A glutamate juts from a helix beside an exposed strand in 7,8-dihydroneopterin aldolase from Bacteroidia, the target of a 72-residue minibinder. All structures and binding outcomes here are computer predictions, not measurements.

Target: MSTITLQNMKFHAYHGCLDFEKRDGNTFLVNLIMELDTEKAEISDKLEDTLNYQEVYDVVKREMEIPSNLIEHAARRILDALIENFPQILHLNLRLSKLNPPLGGDVESVSVVMRKNY

Starting binder: GDDEDEVDEDEIAELFEGADDIEAEVIIRFRDDDDDDDDSKEIRLTAEDPAEYVRMIRRKREILRAAAAASQ

That glutamate is the target's E72. The binder's first strand pairs with the target's strand around S111, and its helices lie alongside. Each design makes replacements in the template, the best binder so far, and is compared with it.

What is the effect of E to D at position 14 and K to F at position 60? Predicted binding suffers. Position 14 makes no steady contact either way. On the second helix, the binder's K60 forms a salt bridge with target E72, whereas phenylalanine rests against target V110. The new hydrophobic contact probably cannot repay the lost charge pair.

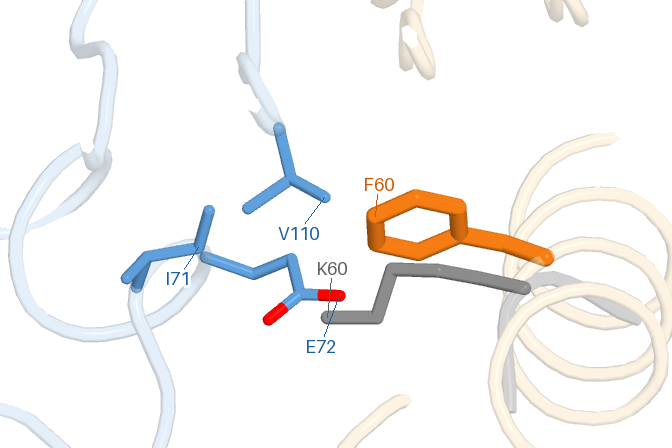
K to F at position 60 near target I71, E72 and V110, with the old side chain gray, the new orange and the target blue. These views use one predicted model apiece and draw its polar contacts as dashes; the text counts only contacts that most of the models share.

Do I to L at position 22 and S to L at position 40 enhance binding? No, predicted binding is about the same. The binder's loop residue I22 touches target R76, L79, M114 and K116, while leucine keeps only M114, so the broader contact seems dispensable. Position 40 stays clear of the target.

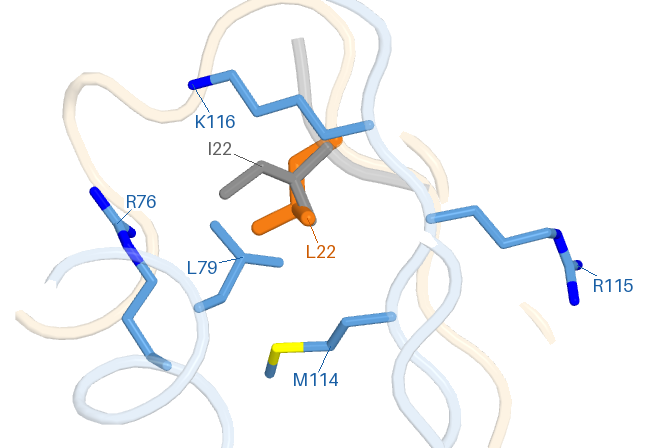
I to L at position 22, with target R76, L79, M114 and K116.

How does affinity change with L to I at position 15 and V to N at position 26? Predicted affinity holds steady. On the first helix, isoleucine keeps leucine's contacts with target E72, H73 and R76 and adds L70. On the strand, asparagine exchanges valine's glancing contacts for a hydrogen bond to target E72. These additions bring no net benefit.

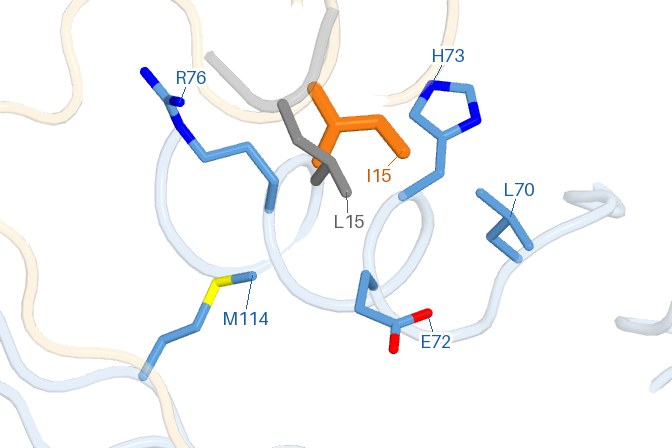
L to I at position 15, with target L70, E72, H73 and R76.

Do E to D at position 11, L to A at position 15 and V to Y at position 26 make the binder stick better? No, modelled binding is worse. The shorter D11 loses faint contact with target N69 and H73. Alanine keeps the backbone hydrogen bond to target R76 but gives up leucine's packing. Tyrosine reaches target E72 and V112, yet the binder's I57 and L64 lose contact with target E72 and V110, respectively. Lost hydrophobic packing is a plausible cause.

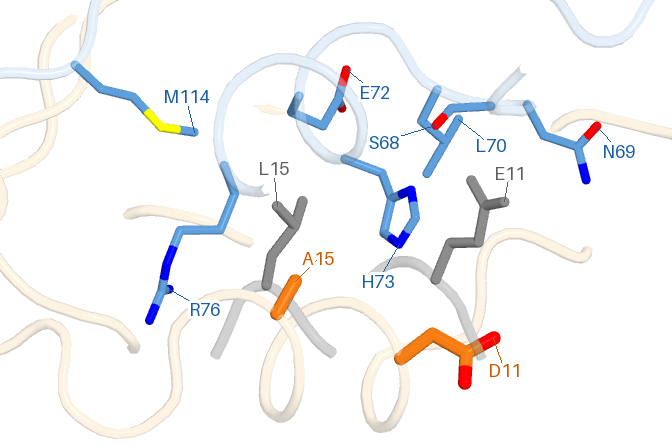
L to A at position 15 and E to D at position 11, with target N69, E72, H73 and R76.

Is the interaction reinforced by S to L at position 40 and A to I at position 67? Yes, it is predicted to be, and this design becomes the template. Unlike serine, the loop leucine lies against target E108, which now forms a salt bridge with the binder's R29. On the second helix, I67 only grazes target G104, G105 and V107, while neighbouring A68 settles against G104. Snugger packing may help, but neither replacement can claim sole credit.

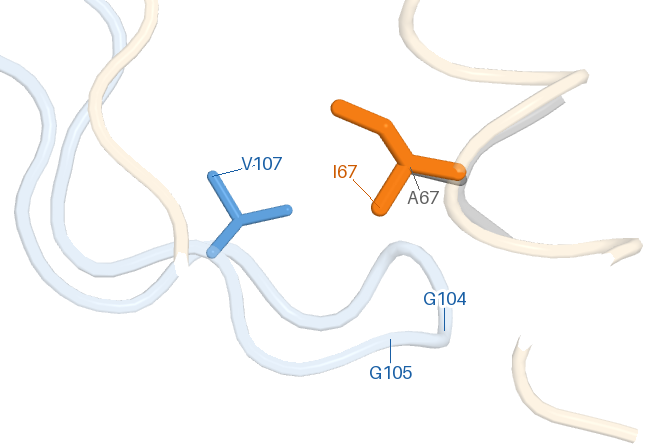
A to I at position 67, with target G104, G105 and V107.

Which way do E to L at position 17, I to Y at position 22 and E to D at position 25 shift affinity? Neither way, by prediction. Position 17 bonds to target R76 through its backbone, which leucine preserves. Tyrosine adds hydrogen bonds to target R76 and D80. Aspartate keeps the strand pairing but, being shorter, loses the salt bridge to target R115. Gains and losses may cancel.

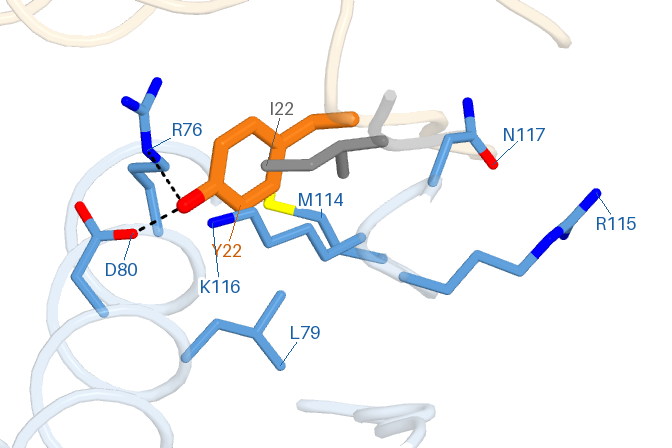
I to Y at position 22, with target R76, L79, D80 and M114.

What follows from D to V at position 2, L to I at position 15 and I to L at position 22? Predicted binding improves, making this the new template. The previous template's L15 rests only against target H73; isoleucine also reaches L70, E72 and R76 and makes a backbone hydrogen bond to R76. V2 brushes target L103, which aspartate does not, and L22 again keeps only target M114. Fuller helix packing may contribute, although the replacements at 15 and 22 each appeared earlier in designs with no gain.

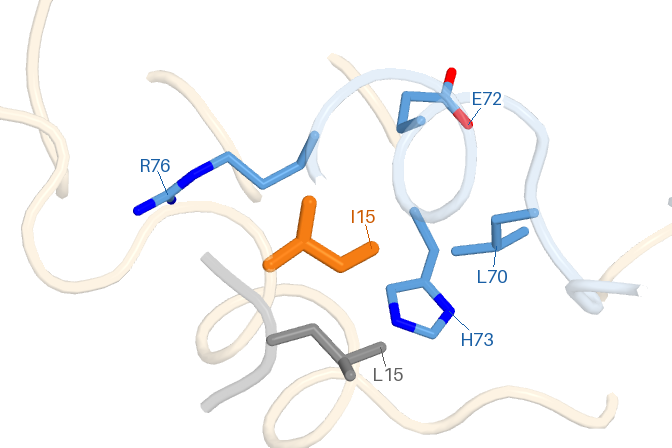
L to I at position 15, with target L70, E72, H73 and R76.

Do D to V at position 3, V to N at position 26 and S to A at position 71 enhance binding? No, they reduce computed binding. V3 loses aspartate's light contact with target C17 and L18, and N26 again hydrogen-bonds to target E72. Near the end of the second helix, alanine lacks the hydroxyl that bonds to the backbone of target G105. Any of these could matter.

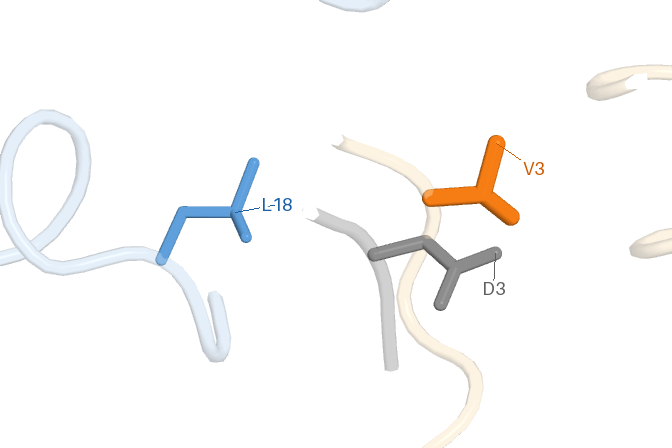
D to V at position 3, with target L18.

How does affinity respond to V to L at position 2, F to I at position 16 and E to Q at position 23? Predicted affinity hardly moves. L2 leaves target L103. On the first helix, I16 loses the ring's contacts with target E72 and M114 and merely skims R76. Neutral Q23 keeps its backbone pairing with target R115 but not the salt bridge. New contacts from the binder's E11 to target S68 and N69 may compensate.

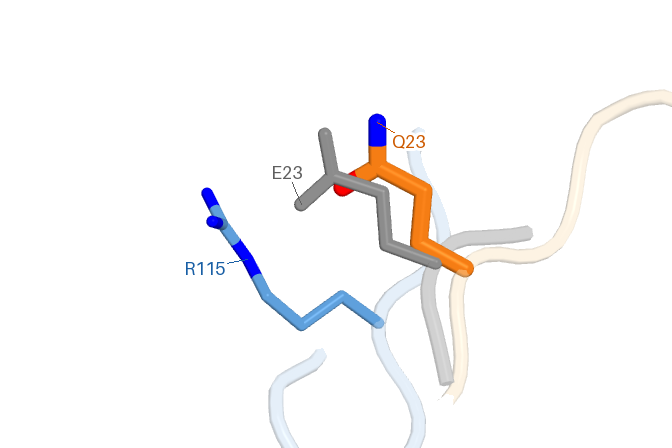
E to Q at position 23, with target R115.

Does the binder hold on better with D to E at position 20, D to G at position 21 and P to E at position 50? No, modelled binding stays roughly where it was. The loop's bond from position 20 to target K116 uses the backbone and survives. Position 21 stays peripheral and position 50 stays off the target, so these side chains probably contribute little.

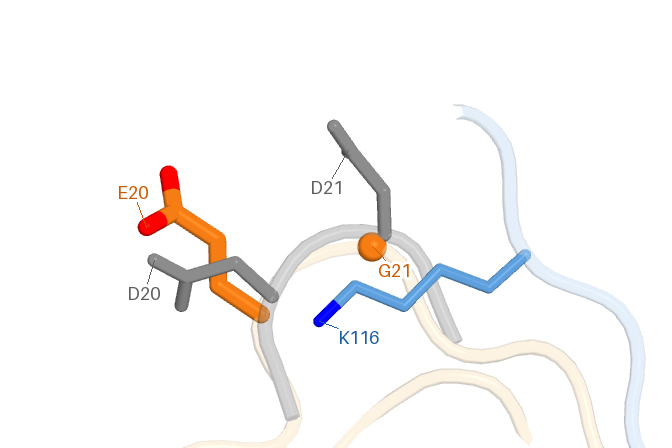
D to G at position 21 and D to E at position 20, with target K116.

Are D to E at position 20 and I to V at position 57 likely to reinforce the interaction? No, it is predicted to stay much as it is. The backbone bond to target K116 persists, and on the second helix valine still meets target E72, apparently without needing isoleucine's extra carbon.

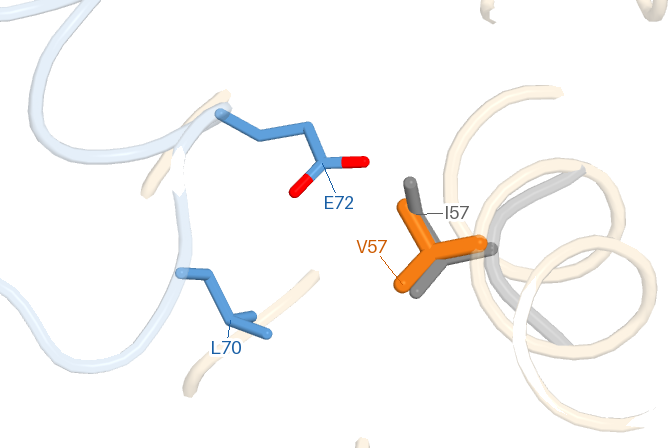
I to V at position 57, with target L70 and E72.

In which direction do D to V at position 3 and V to N at position 26 move affinity? Downward, by prediction. Asparagine gains its bond to target E72, V3 loses touch with target C17 and L18, and the binder's V7 leaves target L70. The binder keeps S71, so its removal is not needed for a decline. N26 was tolerated earlier, casting suspicion on V3, though that was in a different background.

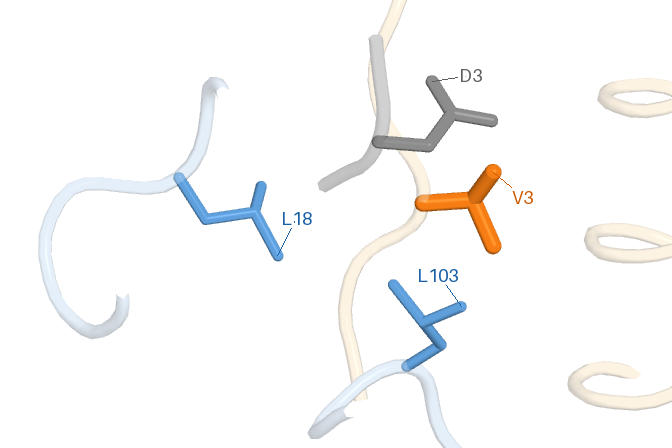
D to V at position 3, with target L18 and L103.

What is the effect of D to F at position 3, E to L at position 4 and K to V at position 60? Predicted binding suffers greatly. The binder's N-terminal loop shifts: F3 finds target V110, and position 4 moves from target L70 to L18. V60 cannot form the salt bridge to target E72, and the binder's I57 loses that residue too. The hydrophobic additions seem a poor substitute.

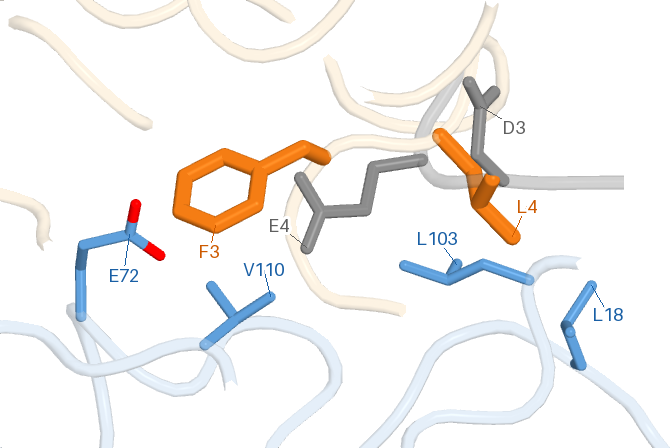
D to F at position 3 and E to L at position 4, the old binder overlaid on the new pose, with target L18, E72, L103 and V110.

Do L to F at position 22, E to T at position 25 and K to N at position 60 enhance binding? No, they sharply reduce predicted binding. Phenylalanine adds contact with target R76, but T25 and N60 lose the salt bridges to target R115 and E72, respectively. The binder's V7 and I15 also leave target L70. Losing the bridge at 25 was tolerated before, while every design lacking K60 has declined, making the lysine the likelier cause.

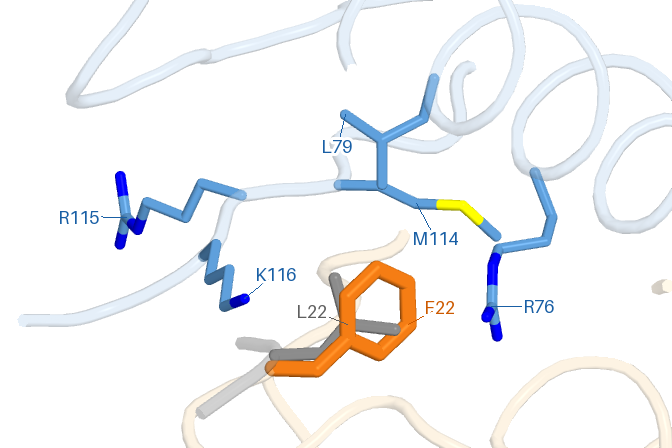
L to F at position 22, with target R76, L79 and M114.

How does affinity change with D to P at position 5 and I to V at position 57? Predicted affinity is essentially level. Proline brings a previously detached loop position against target C17, and V57 again preserves contact with target E72. The added contact at the rim seems worth little.

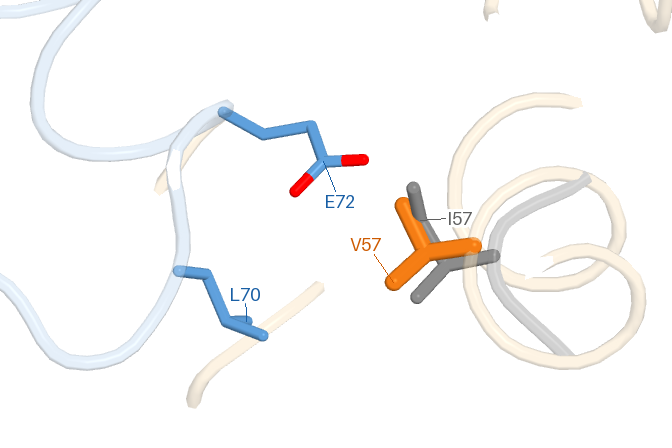
I to V at position 57, with target L70 and E72.

Do V to I at position 7, R to D at position 29 and F to V at position 30 tighten the binder's grip? No, computed binding is worse. I7 still touches target L70. D29 keeps the strand pairing but swaps a salt bridge with target E108 for one with R95. The smaller V30 loses firm contact with target V107, and the binder's A68 and S71 lose their hold on target G104 and G105. Loosening around this target loop may explain the decline.

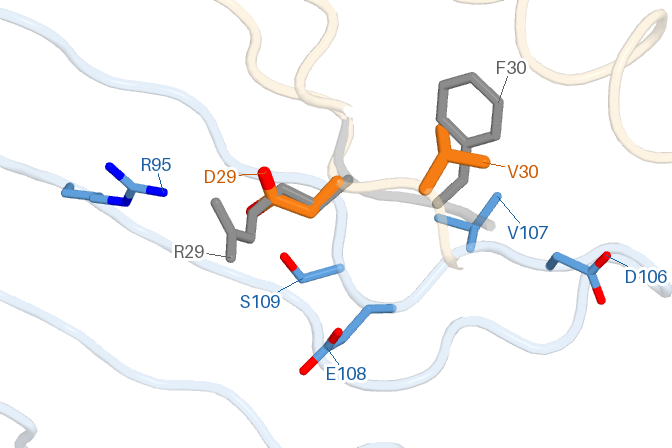
R to D at position 29 and F to V at position 30, with target R95, V107 and E108.

The best design overall carries V2, I15, L22, L40 and I67. It is predicted to bind better than the starting binder, with a confidently modelled interface.

Final binder: GVDEDEVDEDEIAEIFEGADDLEAEVIIRFRDDDDDDDDLKEIRLTAEDPAEYVRMIRRKREILRAIAAASQ

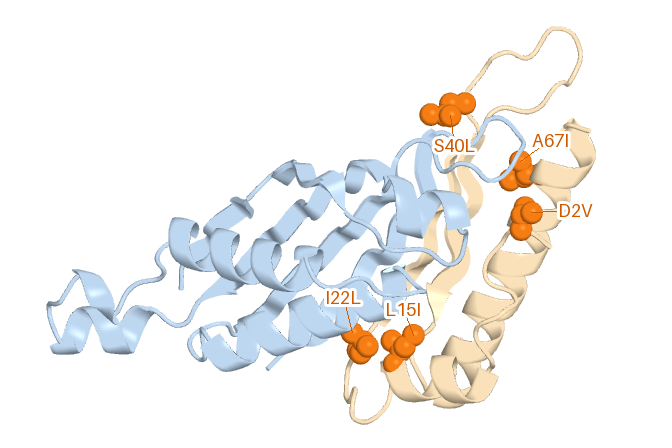
The final complex, with the target pale blue, the binder pale orange and side chains that differ from the start as orange spheres.

The predictions favor a binder whose positions 23 to 31 pair, backbone to backbone, with the target from R115 to D106. They favor lysine at 60 opposite target E72, a sizeable hydrophobic residue at 15 against the target helix, and an aliphatic one at 57. Around target L103 to E108, they favor keeping the binder's R29, F30 and L64, with L40 and I67 together. Binder positions 20 to 22 appear tolerant. The changes to avoid are an uncharged residue at 60, alanine at 15, hydrophobic residues at 3, and aspartate at 29 with valine at 30, although each was tested only alongside other replacements.